The target, the acyl-CoA thioester hydrolase YbgC from Pseudomonadota: MIDAMQPTFYYPVTVFYEDTDAAGVVYHANYLKFMERARTIFLQQKGIRLSDIIAQDKVQFLVRAASISYERPARLEQSLTVATKITKFGRASMHFKQNIFIDVARPETLVCSGDVVIVCTDLQYKPCAIPERILGEIKE

The starting design, a 65-residue minibinder: MEEVFLFIQVGNIYFAYRADPNLSEEELKELGERLSKKIKGSRQILYIYRLKDGKWEKLAEYELR

This is the structural model for those sequences.
């Protein structure tokens, strides 16, 4: 039997001029934006649209915590890969490991490494359990 | 040490699953087909790779519709 509970998801990002600072490298905070895009597309590919879960399930996903380590810069027009994996489910949370590579086949090209905690809240921002419907879609 | 991976590609994104290396190619294909149904998007491609001693070897490629 395959241990397919959580795959690693690979999402490409091209560095645009708007993503860079005056030194020509990606401004460090923008890596968080690349990681967010990857998480959003991952959910969409599992059939979960963020707008739908707000409207139907009356819950939302918010970032509770993020820890980022920077190893090397990325530059204008480089193609990056965001590798994303859920490493832990809590009752009201999901823990993501997200790494960004210049060449994902070569570990030494790691640009940054992130640990991101997403919390499920109701529409009044109170933590609540992730709906079973949503967990079913993500865990498969 | 030997690892087997299933990659399911949809456009320019893909999912990598670690699989039991003892599965036959037919079993790996069937597993890939089940996994593909859980991923949105058409024209998915299943790749089966072996990783041994740091070397990747492509075992198979299937177009899933």
């Amino acid at each position: 039997m395959i241990d397919a509970m959580q795959p690693t998801f690979y999402y490409p990002v091209t560095v645009f001029y708007e993503d860079t600072d005056a030194a020509g490298v990606v401004y460090h905070a923008n890596y968080l934006k690349f990681m967010e895009r990857a998480r959003t597309i991952f959910l969409q590919q599992k059939g979960i649209r963020l707008s739908d879960i707000i409207a139907q399930d009356k819950v939302q996903f918010l970032v509770r915590a993020a820890s980022i380590s920077y190893e090397r810069p990325a530059r204008l027009e480089q193609s990056l890969t965001v590798a994303t994996k859920i490493t832990k489910f809590g009752r009201a949370s999901m823990h993501f490991k997200q790494n960004i590579f210049i060449d994902v086949a070569r570990p030494e090209t790691l640009v940054c490494s992130g640990d991101v905690v997403i919390v499920c809240t109701d529409l009044q921002y109170k933590p609540c359990a992730i709906p079973e419907r949503i967990l079913g879609e993500i865990k498969e | 040490m030997e690892e087997v991976f299933l990659f399911i590609q949809v456009g320019n994104i893909y999912f990598a699953y670690r699989a039991d290396p003892n599965l036959s190619e037919e079993e790996l294909k069937e597993l890939g087909e089940r996994l593909s149904k859980k991923i949105k998007g058409s024209r998915q491609i299943l790749y089966i790779y072996r990783l041994k001693d740091g070397k990747w070897e492509k075992l198979a490629e299937y177009e899933l519709r």

In the starting model, the binder's second strand paired with the target's strand at Thr8 and Tyr10, and binder Phe15 lay against target Pro7, Phe9, Phe42 and Gln45. The binder's helix and the following loop reached target Ile2, Gln45, Gly47 and Glu140. All structures and binding outcomes here were computed, not measured. Each mutant was built from and compared with the incumbent, the best design up to that point.

## Mutant 1

The mutations were Val10→Phe, Tyr17→Phe, Leu35→Phe and Lys38→Met. Val10 and Leu35 had grazed target Gln45 and Ile2, respectively, while Tyr17 rested on Pro7 and Lys38 on Glu140. Predicted affinity fell sharply. No reliable binding mode emerged, so the cause could not be located.

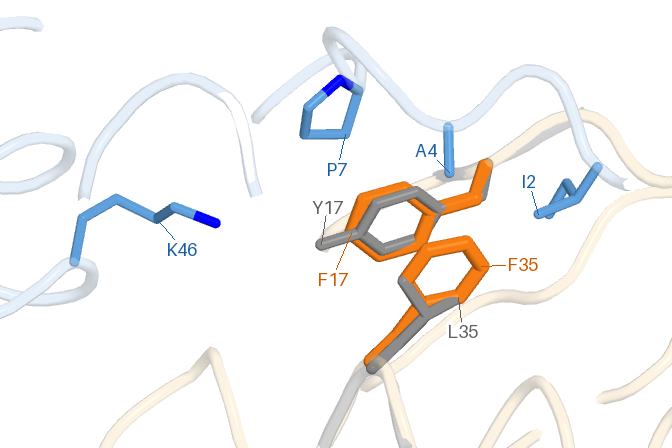
Tyr17→Phe and Leu35→Phe overlaid on the earlier pose near target Ile2, Ala4, Pro7 and Lys46, with old side chains gray, new ones orange and target residues blue. These views use one predicted model apiece and draw its polar contacts as dashes; the text counts only contacts that most of the models share.

## Mutant 2

Tyr14→Thr came with Arg18→Gly and Asp20→Glu. Tyr14 had paired with target Tyr10 through the backbone and leaned on it, Arg18 had brushed Asp3, and Asp20 had no regular partner. The mutant ranked lower. It docked elsewhere, with Thr14 bonded to the backbone of target Ile68 and Gly18 to that of Arg64. Two smaller side chains may have left the strand less specific for its original partner.

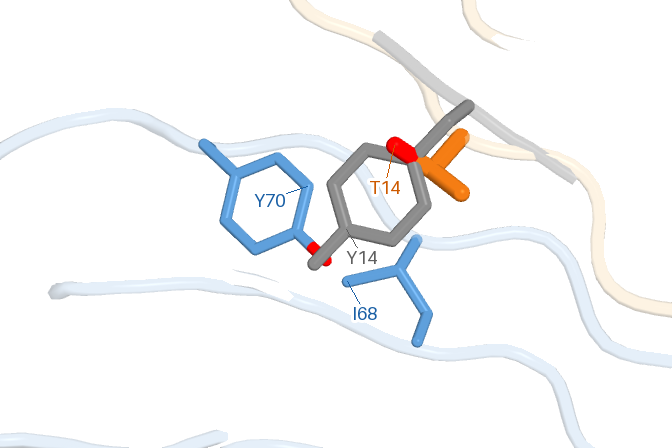
Tyr14→Thr near target Ile68 and Tyr70, with the old binder overlaid on the mutant's pose.

## Mutant 3

Arg18→Glu reversed a charge at the fringe of target Asp3. Predicted affinity held steady. Glu18 only skimmed target Met5, suggesting that charge mattered little here.

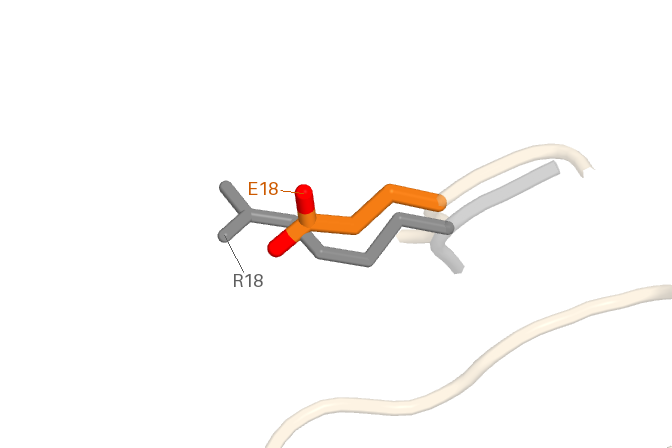
Arg18→Glu, with no target residue close enough to draw.

## Mutant 4

Leu35→Arg placed a charge on the helix, where leucine had lightly touched target Ile2. The mutant ranked about level with the incumbent. Arg35 approached target Ala4 and Glu140 but formed no steady salt bridge.

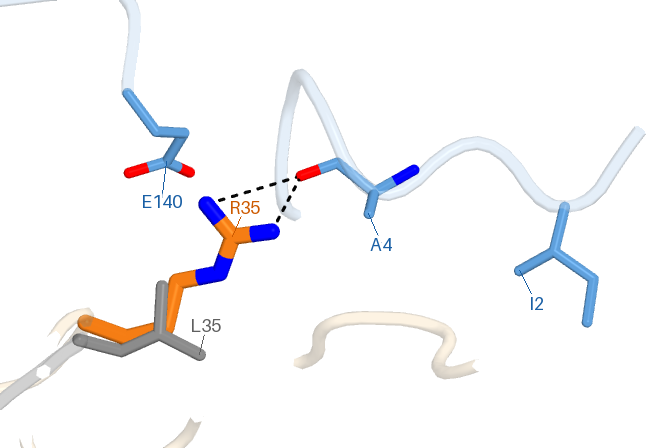
Leu35→Arg near target Ile2, Ala4 and Glu140.

## Mutant 5

Ala16→Val enlarged a residue that bonded to the backbone of target Thr8 and lay against Tyr10. This mutant outperformed the starting design in silico and became the incumbent. The contacts were unchanged, but branched valine favors strands and offers more nonpolar surface, so it probably steadied the pairing or covered Tyr10 better.

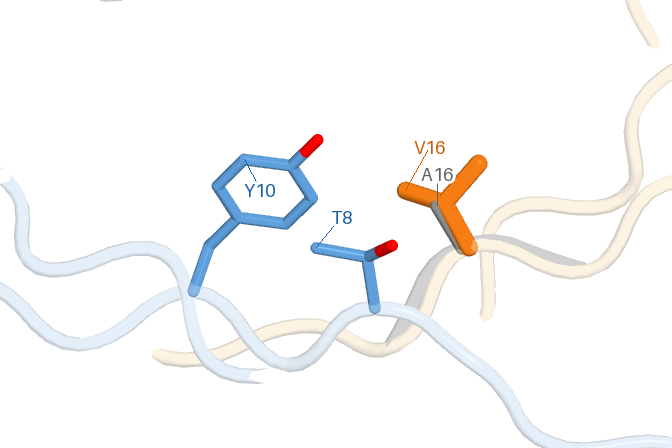
Ala16→Val beside target Thr8 and Tyr10.

## Mutant 6

Ile13→Asn, Arg18→Glu and Lys40→Arg were combined. Ile13 had touched target Phe9, Tyr11 and Gln45, and Arg18 had no stable contact. Lys40 had bonded to the backbone of Gln45 and lain against Gln45 and Gly47.

Predicted affinity rose, and all three were carried forward. Asn13 gave up Tyr11 but hydrogen-bonded to Gln45, Arg40 added a salt bridge to Glu137, and binder Phe15 now reached Lys46. Since Arg18→Glu alone had been neutral, the new polar bonds were the likelier cause, though neither was isolated.

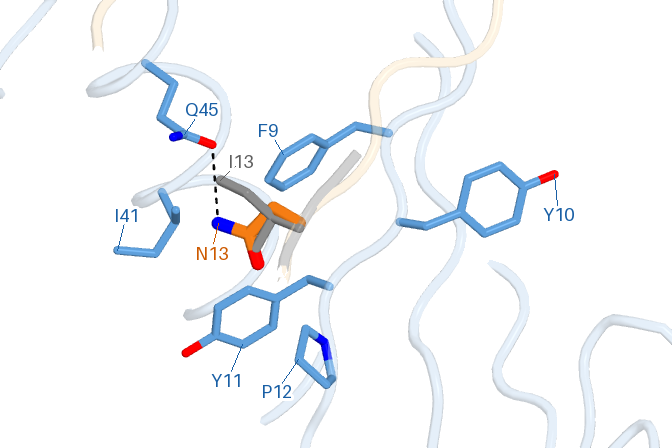
Ile13→Asn among target Phe9, Tyr11, Pro12, Ile41 and Gln45.

## Mutant 7

Tyr14→Leu and Phe15→Trp altered the strand, while Leu31→Glu and Gly32→Val altered the helix. Tyr14 had paired with target Tyr10, and Phe15 had sat among Pro7, Phe9, Phe42, Gln45 and Lys46. Leu31 had rested on Met5, and Gly32 had no partner.

The mutant ranked higher and replaced the incumbent. Leu14 preserved the pairing, and Trp15 kept the old ring's neighbors while hydrogen-bonding to Gln45, a bond Asn13 lost. Glu31 scarcely reached Met5, and Val32 stayed clear of the target. Binder Tyr17 gained hydrogen bonds to Lys46 and the backbone of Glu140. Tryptophan's broad ring and NH donor plausibly suited this partly polar patch, but the credit belonged to the set.

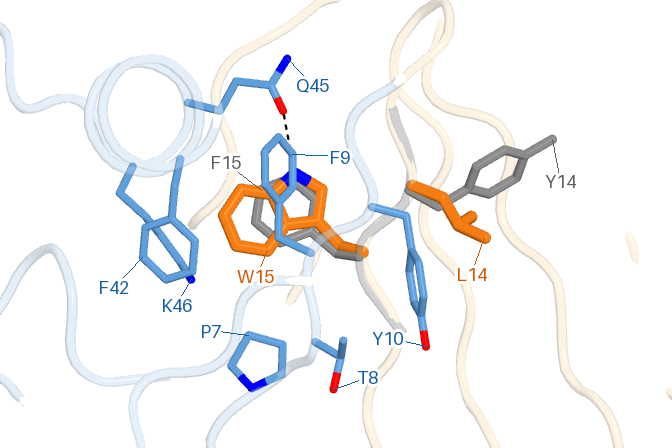
Phe15→Trp and Tyr14→Leu against target Pro7, Phe9, Tyr10, Phe42, Gln45 and Lys46.

## Mutant 8

The mutations were Val10→Phe, Tyr17→Gln, Lys38→Arg and Arg40→Trp. Val10 had lain on target Gln45 and Lys38 on Glu140, while Tyr17 bonded to Lys46 and Glu140, and Arg40 to Gln45 and Glu137. The mutant underperformed badly in silico. The binder moved, leaving Gln17 faintly touching target Arg64 and Ala65 and the other three without partners. Losing the tyrosine and arginine together probably removed important anchors.

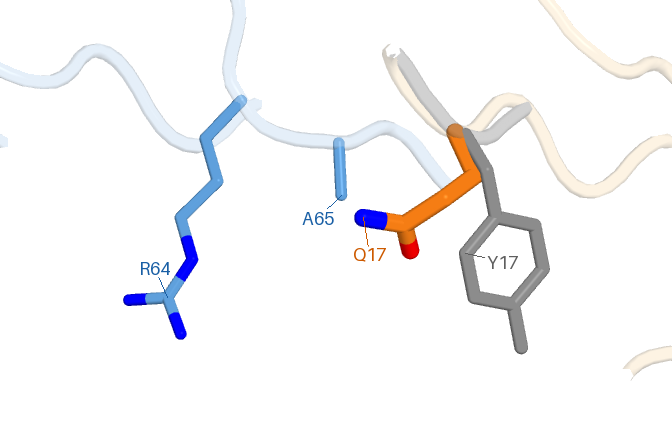
Tyr17→Gln near target Arg64 and Ala65, with the old binder overlaid on the mutant's pose.

## Mutant 9

Glu31→Asp, Lys38→Asp and Arg40→Glu changed residues that had grazed target Met5, rested on Glu140 and formed a salt bridge with Glu137, respectively. Predicted affinity dropped steeply. The binder adopted another pose, in which none of the three engaged the target. The new acids at 38 and 40 were probably repelled by the target's glutamates.

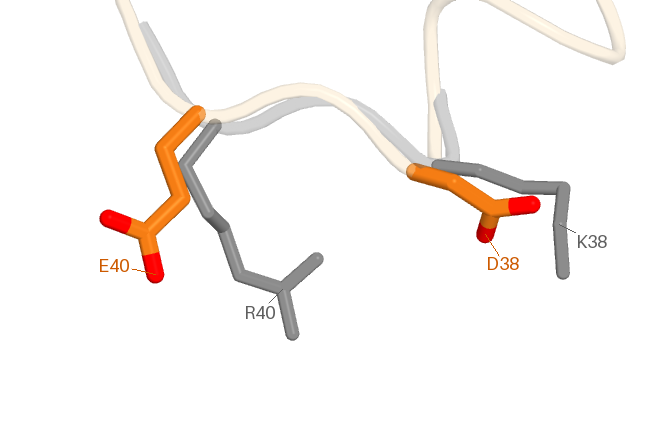
Arg40→Glu and Lys38→Asp, with the old binder overlaid on the mutant's pose and no target residue close enough to draw.

## Mutant 10

Leu35→Phe was tested alone, at a position that now leaned on target Met5. It ranked lower, although Phe35 kept Met5 and also reached Glu140. The contacts did not explain the loss. A rigid ring may have fitted less easily than leucine or the flexible arginine tolerated in the starting design.

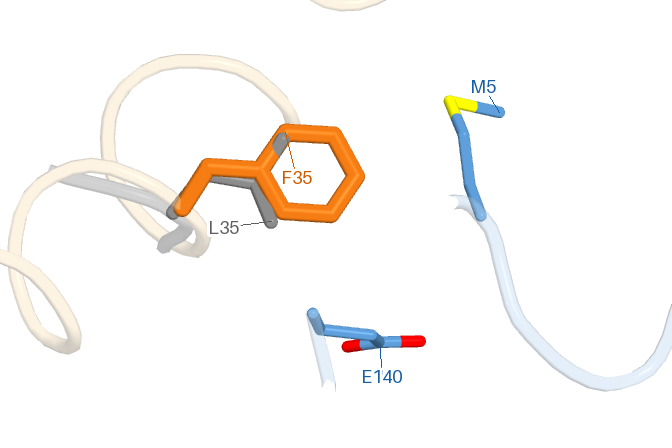
Leu35→Phe beside target Met5 and Glu140.

## Mutant 11

Asn12→Ser, Tyr17→Phe, Leu35→Phe and Arg40→Gly came together. Asn12 had touched target Pro12 and Leu35 Met5. Tyr17 had spanned Met5, Pro7, Lys46 and Glu140, and Arg40 had engaged Gln45, Gly47 and Glu137.

A large fall in predicted affinity followed. Ser12 kept Pro12, but Phe17 retained only Pro7, Phe35 lost contact, and Gly40 kept just the backbone bond to Gln45. Removing the hydroxyl and the salt bridge likely compounded the cost of Phe35.

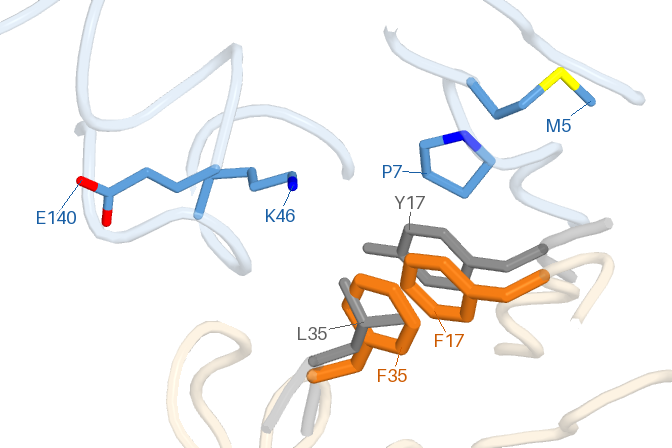
Tyr17→Phe and Leu35→Phe near target Met5, Pro7, Lys46 and Glu140.

## Mutant 12

Asn13→Ile, Leu14→Tyr, Trp15→Phe and Arg40→Lys restored four starting residues. The outgoing ones had engaged target Phe9, Tyr10, the patch around Phe42 and Gln45, and Glu137, respectively. This mutant ranked far below the incumbent. The binder shifted, all four positions lost their contacts, and binder Val10 left Gln45. The restored residues had engaged this site before, so their fit apparently depended on the rest of the sequence.

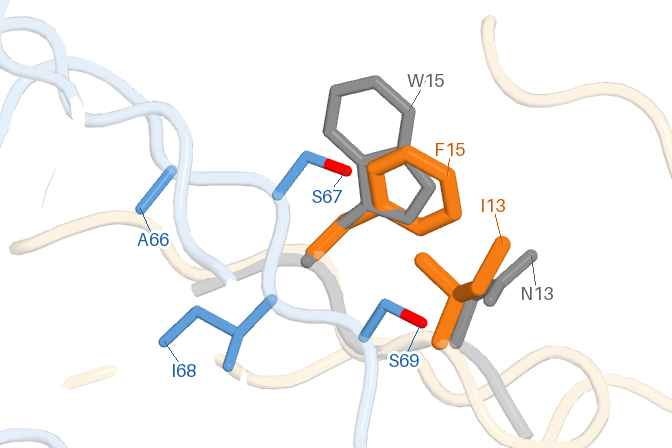
Trp15→Phe and Asn13→Ile near target Ala66, Ser67, Ile68 and Ser69, with the old binder overlaid on the mutant's pose.

## Mutant 13

Gln44→Lys, Glu57→Thr and Leu64→Ile changed binder loop and strand residues with no lasting target contact. Predicted affinity was essentially unchanged. The replacements also stayed off the interface, which probably explained the tolerance.

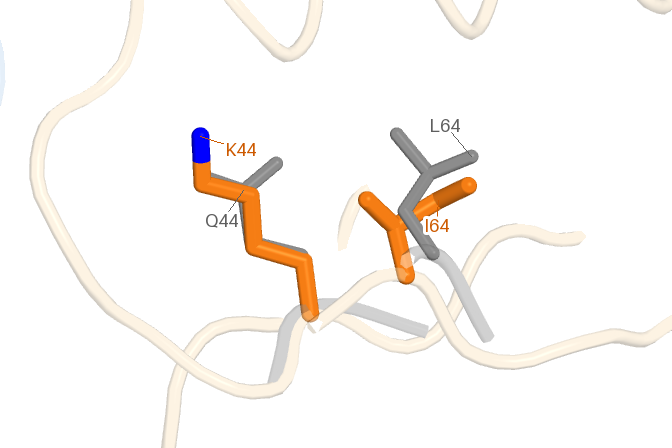
Gln44→Lys and Leu64→Ile, with no target residue close enough to draw.

## Mutant 14

The mutations were Val16→Ile, Tyr17→Pro, Arg34→Lys and Ile39→Val. Val16 had paired with target Thr8, and Tyr17 had bonded to Lys46 and Glu140. Arg34 had formed a salt bridge with Glu140, and Ile39 had skirted Gln45 and Lys46. In silico, the mutant underperformed by a wide margin, and its placement was uncertain. Proline was the main suspect, since it lacks a backbone NH and distorts strands.

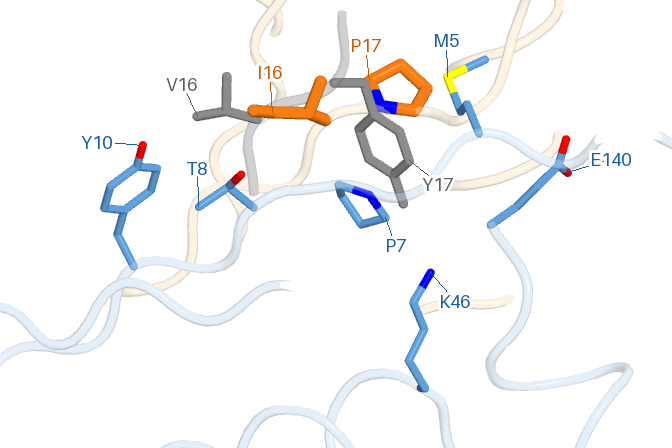
Val16→Ile and Tyr17→Pro overlaid on the earlier pose near target Pro7, Thr8, Tyr10, Lys46 and Glu140.

## Mutant 15

Asn22→Lys, in a loop, joined Glu57→Thr and Leu64→Ile, all at positions without a regular target partner. The ranking hardly moved, and none of the new side chains acquired one.

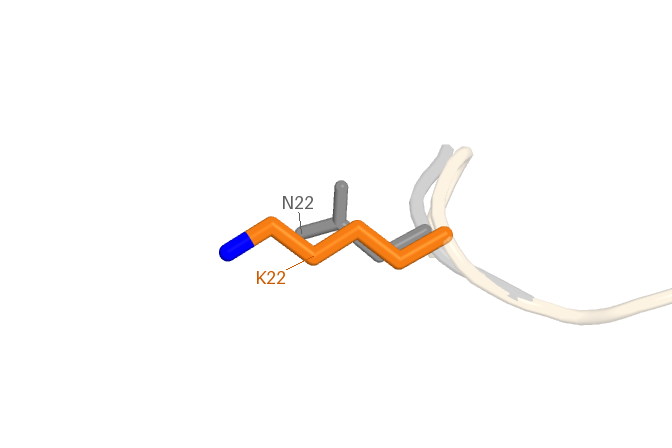
Asn22→Lys, with no target residue close enough to draw.

## Mutant 16

Asn13→Asp, Leu14→Asn, Glu18→Gln and Arg40→Lys were combined. Asn13 had touched target Phe9, Leu14 had paired with Tyr10, Glu18 had brushed Met5, and Arg40 had reached Glu137. Predicted affinity fell heavily, and no dependable pose was found. Aspartate and asparagine favor strands poorly and offer little to aromatic neighbors, so they may have undermined the pairing.

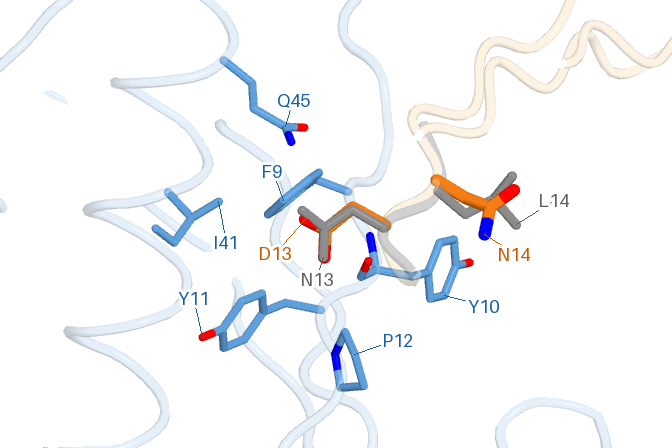
Leu14→Asn and Asn13→Asp overlaid on the earlier pose near target Phe9, Tyr10, Tyr11, Pro12 and Gln45.

Mutant 7 was the best design overall, ranking far above the start with a confidently predicted interface. It carried Ile13→Asn, Tyr14→Leu, Phe15→Trp, Ala16→Val, Arg18→Glu, Leu31→Glu, Gly32→Val and Lys40→Arg.

Its sequence: MEEVFLFIQVGNNLWVYEADPNLSEEELKEEVERLSKKIRGSRQILYIYRLKDGKWEKLAEYELR

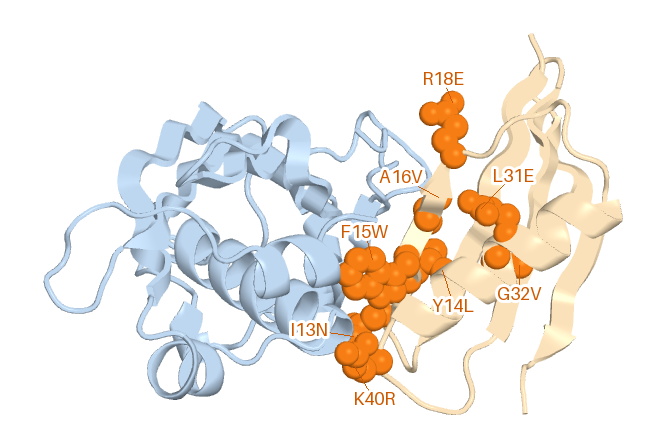
The final complex, with the target pale blue, the binder pale orange and side chains that differ from the start as orange spheres.

The predictions favored a binder strand paired with target Thr8 and Tyr10, with nonpolar side chains at binder positions 14 and 16 covering Tyr10. Valine at 16 was the only gain shown in isolation. The favored combination also placed tryptophan at 15, against target Phe9 and Phe42 and bonded to Gln45, and tyrosine at 17, bonded to Lys46 and Glu140. Basic residues at binder positions 34, 38 and 40 complemented target Glu140 and Glu137, with arginine preferred at 40.

The predictions disfavored phenylalanine at 35 and, within combined mutations, phenylalanine at 10, small polar residues at 14, replacement of Tyr17, and acids at 38 and 40. Charge reversal at 18 and the mutations tried at 22, 44, 57 and 64 made little predicted difference.